Student: The target is a UBA domain-containing plant protein resembling the alpha subunit of the nascent polypeptide-associated complex. Its helical surface mixes greasy side chains with charged ones. How can a small binder cover the former without stranding the latter away from water?

Tutor: That depends on which side chains it brings, and where. All the structures and binding outcomes we discuss are computed, and none comes from an experiment.

Student: The target sequence is: MEGGGGGEEGMIESREDSKDLQQQSKALDKLTDHVEDRQLDSTRVQEAMASISAAKEADLNAMRLREKELAAVKINAAEVDIIAIELELDKKVAERTLREHKGDAVAAIRYLLR

The starting minibinder, our first parent sequence, is: MSVEALRRARKTMSIREAWRLQRAIKRYGPGNMSDDVRELLREMADMMADMLLARLAEHERREGRAGRRSRRQ

The two are predicted to dock like this:
């Protein structure tokens, strides 16, 4: 019987699907090594892309939370207008600066003038 | 212009004039500013903050008086 018996192709496919994979042989380990080289390259790319996607999602969620927190900060619209006019800033910039400083005009003005 | 001349001019500057001068000093001044120039910039920032805060306080008082008493005649 030439190598036919060693061709438990189930080994290759059995990894995943029908695998009666409960074999414990070191030969399994060696076969896994060959498949793993090619799958590891593809898996490393997939894992890297998933990690990037997860980090991007986490960043987006953090930005949404921060924006929600900033939007809840009480500010005086007249202070936004006066700061924007006098320092020649976009109103959105002046407003955000006030929100980032908890509505404290002294702190916001000091930051802008640093 | 010397730092002392700038300190005198600062007493009559508007907020916008002081802001523009501060930015010009930071942008076009020497990279390693002297302590005198750094102190002048701090003094200008303090003045501008005081003037801005005074403007905000006056605006709040006008809003609170709107529709109540006559203003200065």
């Amino acid at each position: 019987m030439e190598g036919g018996g060693g061709g438990e192709e189930g080994m290759i496919e059995s990894r995943e699907d029908s695998k009666d994979l409960q074999q414990q042989s070191k030969a399994l380990d060696k076969l896994t090594d060959h498949v793993e080289d090619r799958q590891l390259d593809s898996t490393r790319v997939q894992e890297a892309m998933a990690s990037i996607s997860a980090a991007k999602e986490a960043d987006l969620n953090a930005m949404r939370l921060r924006e929600k927190e900033l939007a809840a900060v009480k500010i005086n619209a007249a202070e936004v207008d006066i700061i924007a006019i006098e320092l020649e800033l976009d109103k959105k910039v002046a407003e955000r600066t006030l929100r980032e400083h908890k509505g404290d005009a002294v702190a916001a003005i000091r930051y802008l003038l640093r | 212009m010397s730092v002392e001349a700038l300190r005198r001019a600062r007493k009559t500057m508007s907020i916008r004039e002081a802001w523009r001068l501060q930015r010009a000093i930071k942008r076009y001044g020497p990279g390693n500013m002297s302590d005198d120039v750094r102190e002048l910039l701090r003094e200008m920032a303090d003045m501008m903050a005081d003037m801005l805060l005074a403007r905000l306080a006056e605006h709040e008082r006008r809003e609170g008086r709107a529709g109540r008493r006559s203003r200065r005649q």

What does D46G do in the binder's third helix?

Tutor: It ranks worse. Neither parent nor variant is placed reliably on the target, so contacts cannot explain why. Glycine removes a charge and tends to loosen helices, and either could matter.

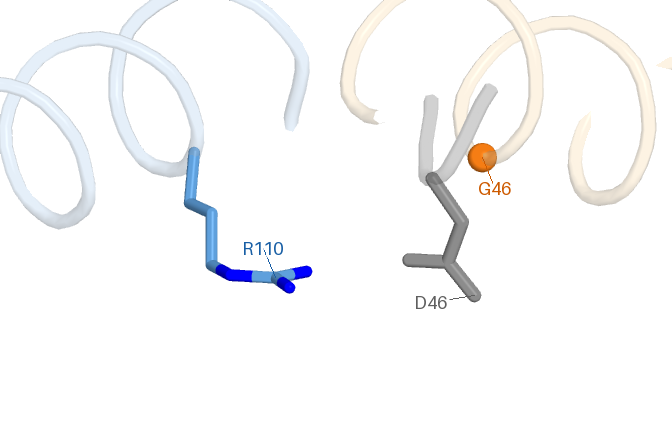
D46G near target R110, with the old side chain gray, the new one orange and target residues blue. Each close-up shows one of several predicted models, with close polar atoms joined by dashes; the discussion ignores those that don't recur across predictions.

Student: What about R16Y in the second helix, with L53V in the third?

Tutor: The calculation disfavors the pair. A positive charge gives way to an aromatic ring and a leucine shortens, but with docking still uncertain I cannot separate their effects.

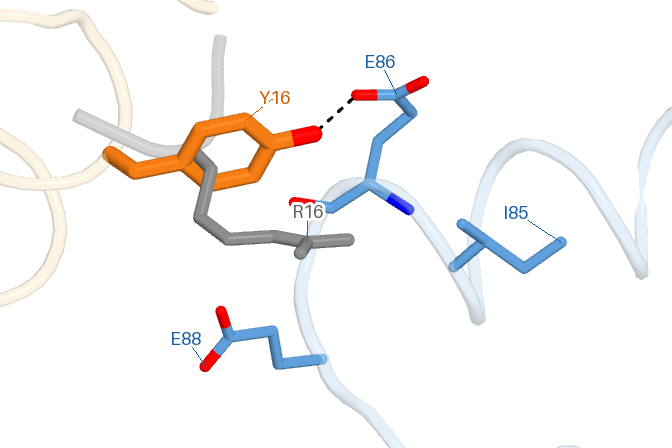
R16Y with target I85, E86 and E88.

Student: And L53R with L56Q?

Tutor: That is expected to hurt. Two greasy residues on the third helix turn polar, which might cost hydrophobic burial, though there is no dependable binding geometry to check.

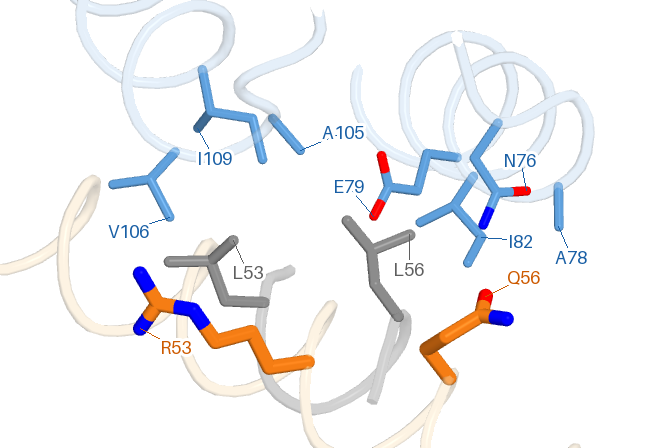
L53R and L56Q with target residues including E79, I82, V106 and I109.

Student: How does M48Q fare?

Tutor: It ranks worse than the parent sequence. Glutamine is about as long as methionine but far more polar. The placement remains unresolved, so no contact accounts for the drop.

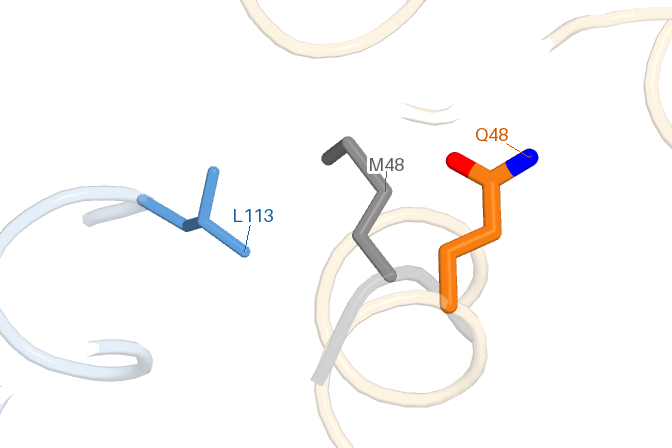
M48Q beside target L113.

Student: Suppose we combine R20Q and A49D.

Tutor: The combination is predicted to impair binding. Both edits make the binder less positive, but neither model shows convincingly where those charges would sit.

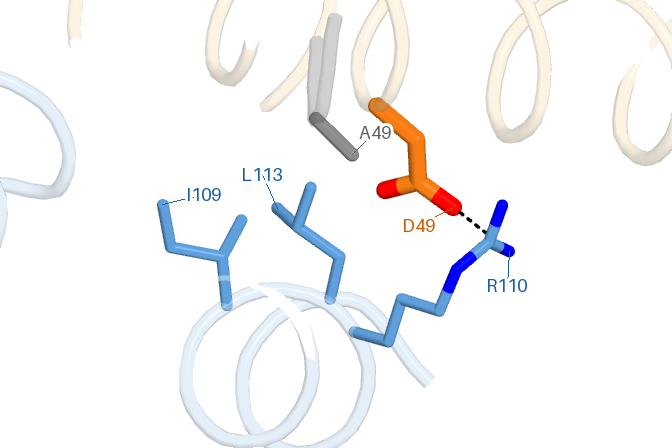
A49D with target I109, R110 and L113.

Student: What happens with L56M?

Tutor: It is strongly favored by the calculation and becomes the parent sequence. The binder now settles into a credible position, with M56 on its third helix nestled against target E79, I82, I83, A105 and I109. Methionine is hydrophobic like leucine, but longer, unbranched and more flexible, so it plausibly fits this largely nonpolar patch better.

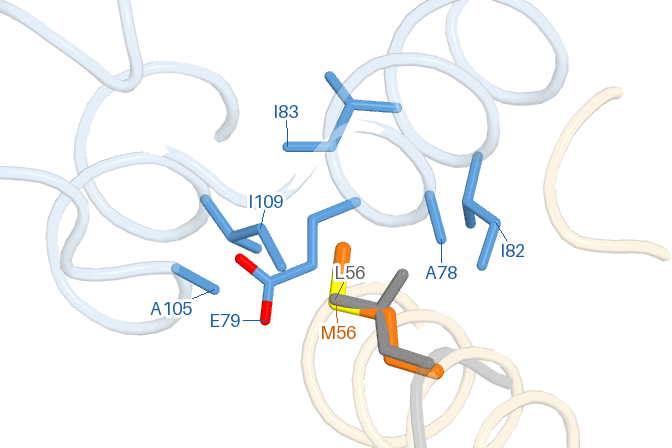
L56M among target A78, E79, I82, I83, A105 and I109.

Student: From that parent, what do R16L and R55K do?

Tutor: Together they are expected to hurt. In the parent, both arginines form salt bridges with target E86, and R16 also lies against target E88. K55 preserves its bridge, while L16 keeps only the contact with E88. The lost charge pair is the likelier cost, although the edits are not isolated.

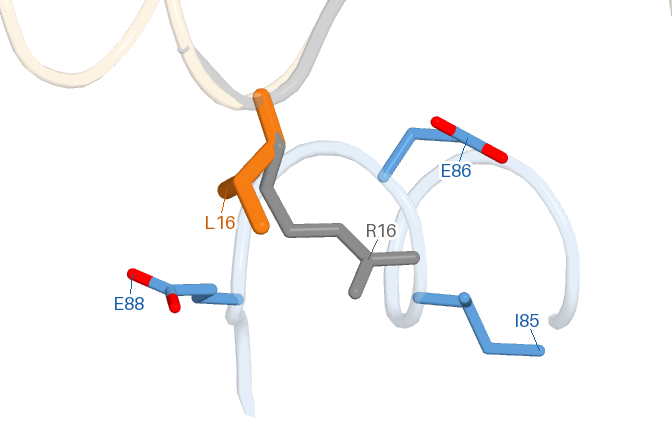
R16L with target I85, E86 and E88.

Student: And R55Y with H59V, both in the third helix?

Tutor: That variant ranks far worse, and its placement becomes unreliable. Tyrosine cannot replace the salt bridge from R55 to target E86, and valine has less reach than H59, which rests on target A78. Either change could be responsible.

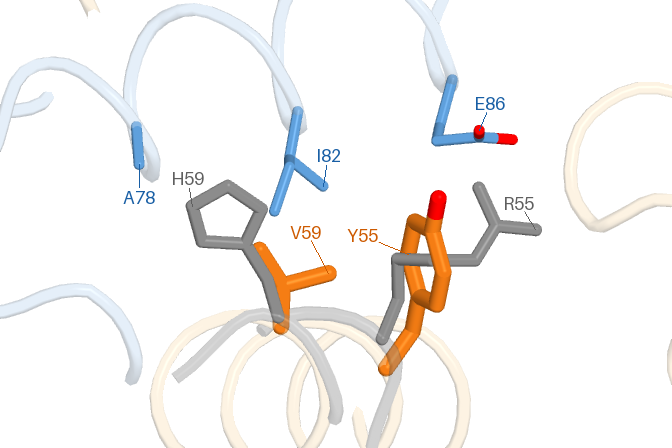
R55Y and H59V with target A78, I82 and E86.

Student: What about K26R with L52F?

Tutor: The pair is predicted to impair binding severely, leaving no clear docking arrangement. The parent's K26, on the second helix, hydrogen-bonds to the backbone of target R114, while its L52 fits against target E86, L87 and I109. Both edits preserve broad chemical character, so shape may be the problem, perhaps a rigid ring crowding the leucine's space.

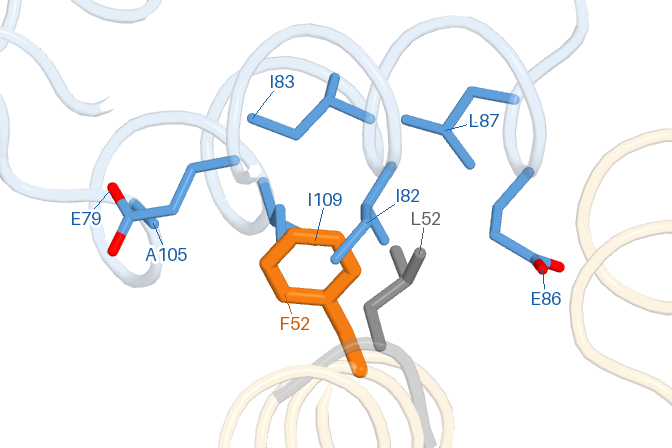
L52F with target residues including E86, L87 and I109.

Student: How do R16G and K26A compare with the parent?

Tutor: They rank far worse, with no trustworthy complex. Trimming these side chains removes the groups that pair with target E86 and hydrogen-bond to the target R114 backbone. Glycine may also weaken the second helix, so several causes are possible.

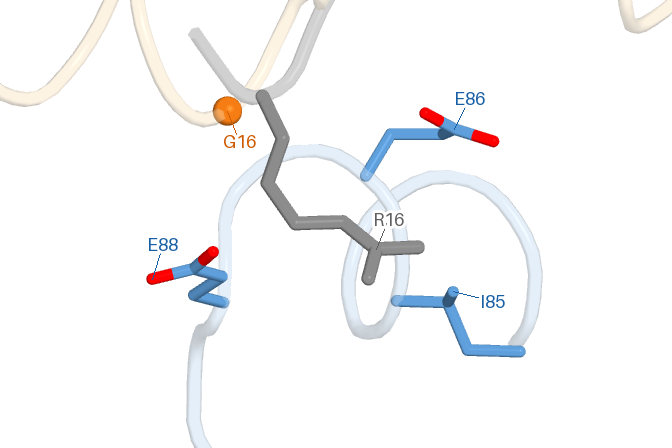
R16G with target I85, E86 and E88.

Student: What is the outcome for A45G with M56Q?

Tutor: The calculation strongly disfavors it, and the binder loses its defined position. Binder A45 only grazes target L113, whereas M56 lies among several nonpolar residues. I suspect a polar amide suits that patch poorly, consistent with the earlier variant carrying Q56, but glycine in the third helix could contribute.

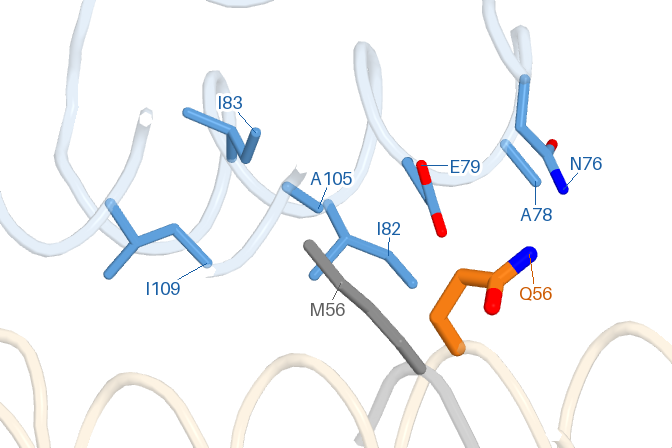
M56Q with target residues including I82, I83, A105 and I109.

Student: And R16Y alone, on this parent?

Tutor: It is expected to hurt greatly. The salt bridge to target E86 is no longer possible, and the docking turns uncertain. Every replacement of R16 so far ranks worse, suggesting that its charge matters. Yet the leucine variant stays docked, so charge may not be the whole explanation.

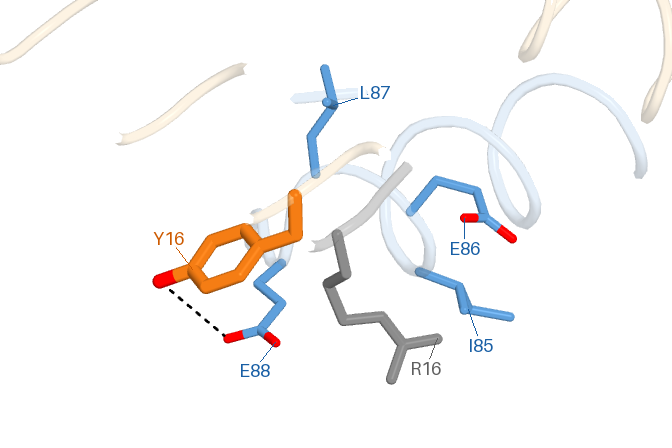
R16Y with target I85, E86, L87 and E88.

Student: What does R20D do?

Tutor: It ranks far worse. R20, on the second helix, lies against E88 in a target loop and forms a salt bridge with it. Aspartate would put like charges together, which may explain why no stable placement emerges.

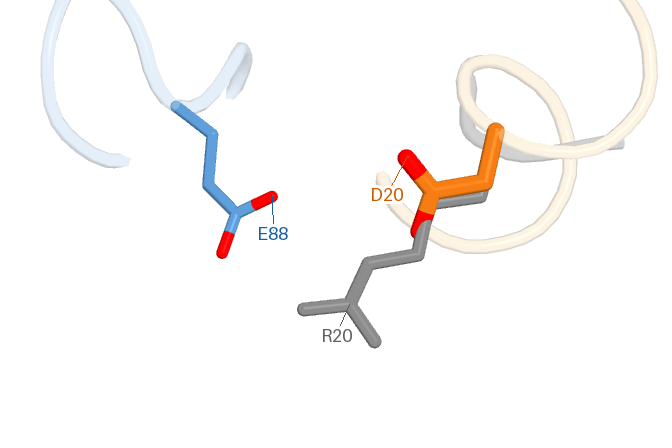
R20D beside target E88.

Student: And I15R, on the same helix?

Tutor: This is strongly disfavored by the calculation, with the binding geometry lost. I15 leans on target E86, so a positive charge might look attractive. But that glutamate already pairs with binder R16 and R55, and another arginine may crowd them while sacrificing a compact nonpolar contact.

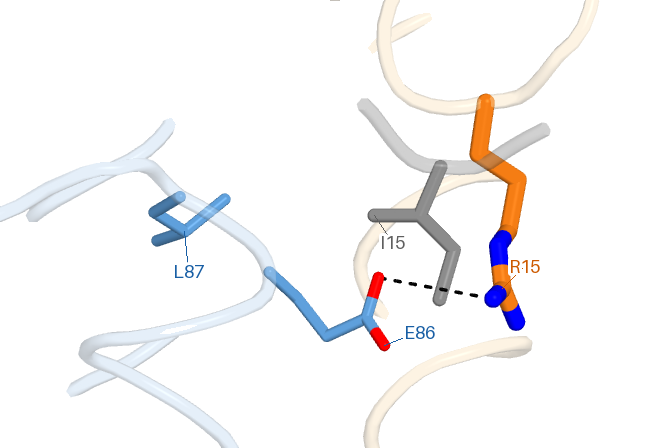
I15R with target E86 and L87.

Student: How about I15K with L52W?

Tutor: They are predicted to impair binding sharply, again without a reliable placement. Lysine puts charge where I15 meets target E86, and tryptophan adds bulk where L52 meets target L87 and I109. Both echo earlier poorly ranked variants, but neither can take the blame alone.

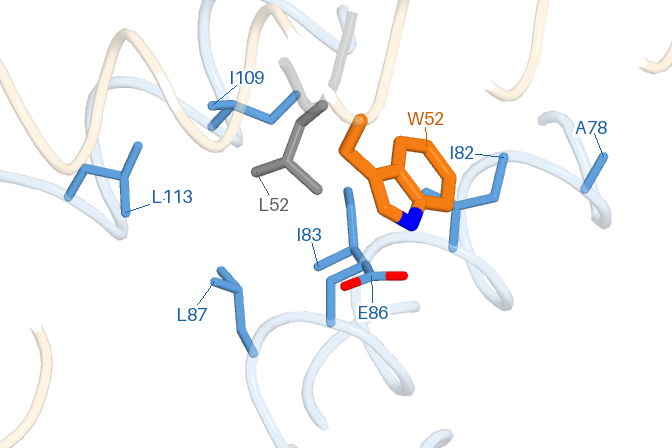
L52W, laid onto the earlier design's pose, with target residues including E86, L87 and I109.

Student: What happens with W19N and A49V?

Tutor: The pair is predicted to improve binding and becomes the parent sequence. On the second helix, N19 keeps tryptophan's contact with target L87 and the hydrogen bond to its backbone, but no longer reaches target L113. On the third, A49 only brushes target I109 and L113, whereas V49 sits firmly against I109 and R110.

Elsewhere, binder R23 and K26 gain hydrogen bonds to the backbones of target L87 and L113 respectively, and binder A45 moves against L113. Binder Q22 loses its bond to the L113 backbone, and binder L53 leaves target I109. A smaller residue at 19 and a fuller one at 49 may let the helices seat better, but the credit is shared.

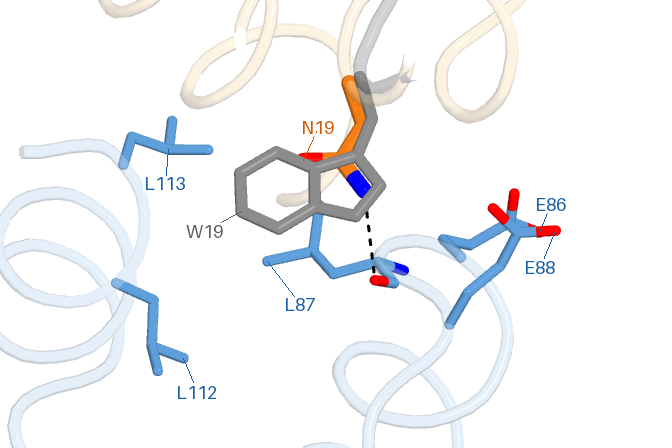
W19N with target E86, L87, E88, L112 and L113.

Student: And A45S with M48I?

Tutor: That variant ranks better, and both edits are kept. I48 maintains methionine's contact with target L113, while S45 touches it more lightly than alanine does. Binder R23 loses its hydrogen bond to the target L87 backbone. These contacts do not explain the gain.

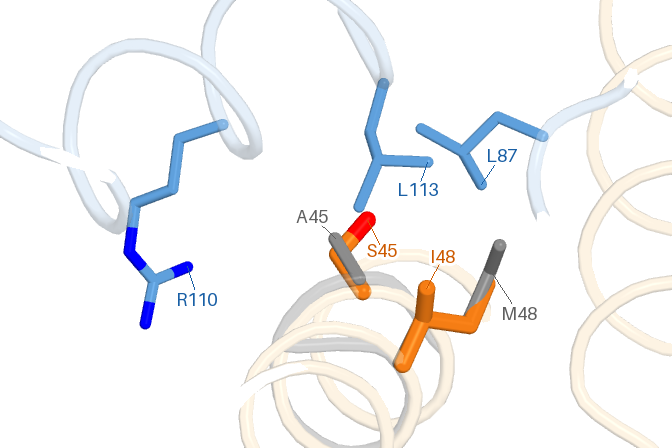
A45S and M48I with target L87, R110 and L113.

Student: Which design comes out best overall?

Tutor: That last variant, carrying W19N, A45S, M48I, A49V and L56M. It ranks far better than the start, and its interface is predicted with confidence.

Its sequence is: MSVEALRRARKTMSIREANRLQRAIKRYGPGNMSDDVRELLREMSDMIVDMLLARMAEHERREGRAGRRSRRQ

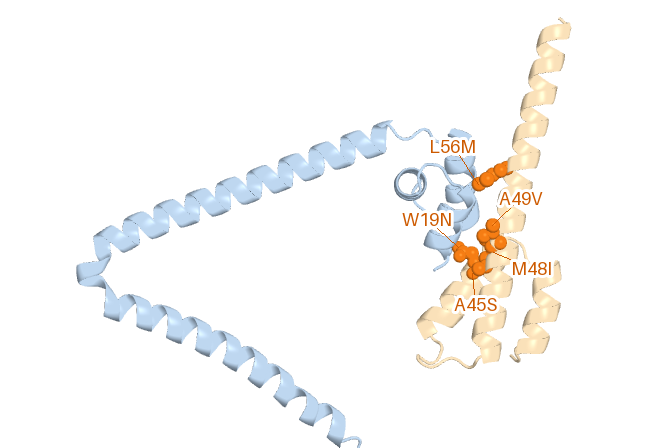
The final complex, with the target pale blue, the binder pale orange and side chains that differ from the start as orange spheres.

Student: So what does this target want from a binder?

Tutor: The predictions favor a well-fitted hydrophobic face on the third helix. Flexible M56, the clearest single gain, meets target I82, I83 and A105. Around it, medium-sized aliphatic residues cover the rest: L52 on target L87 and I109, V49 on V106, I109 and R110, L53 on V106, and I48 on L113.

They also favor complementary charges beside that face: binder R16 and R55 for target E86, R20 for target E88, and D46 for target R110. Binder N19 and K26 supply hydrogen bonds to the target backbone, at L87 and at L113 and R114 respectively, while I15 rests on target E86 and H59 on target A78 and I82.

The calculation argues against tyrosine at binder position 16, an acid at 20 and an extra positive charge at 15. Less certainly, since those edits come in pairs, it disfavors aromatic bulk at 52, glutamine at 56 and glycine within the helices.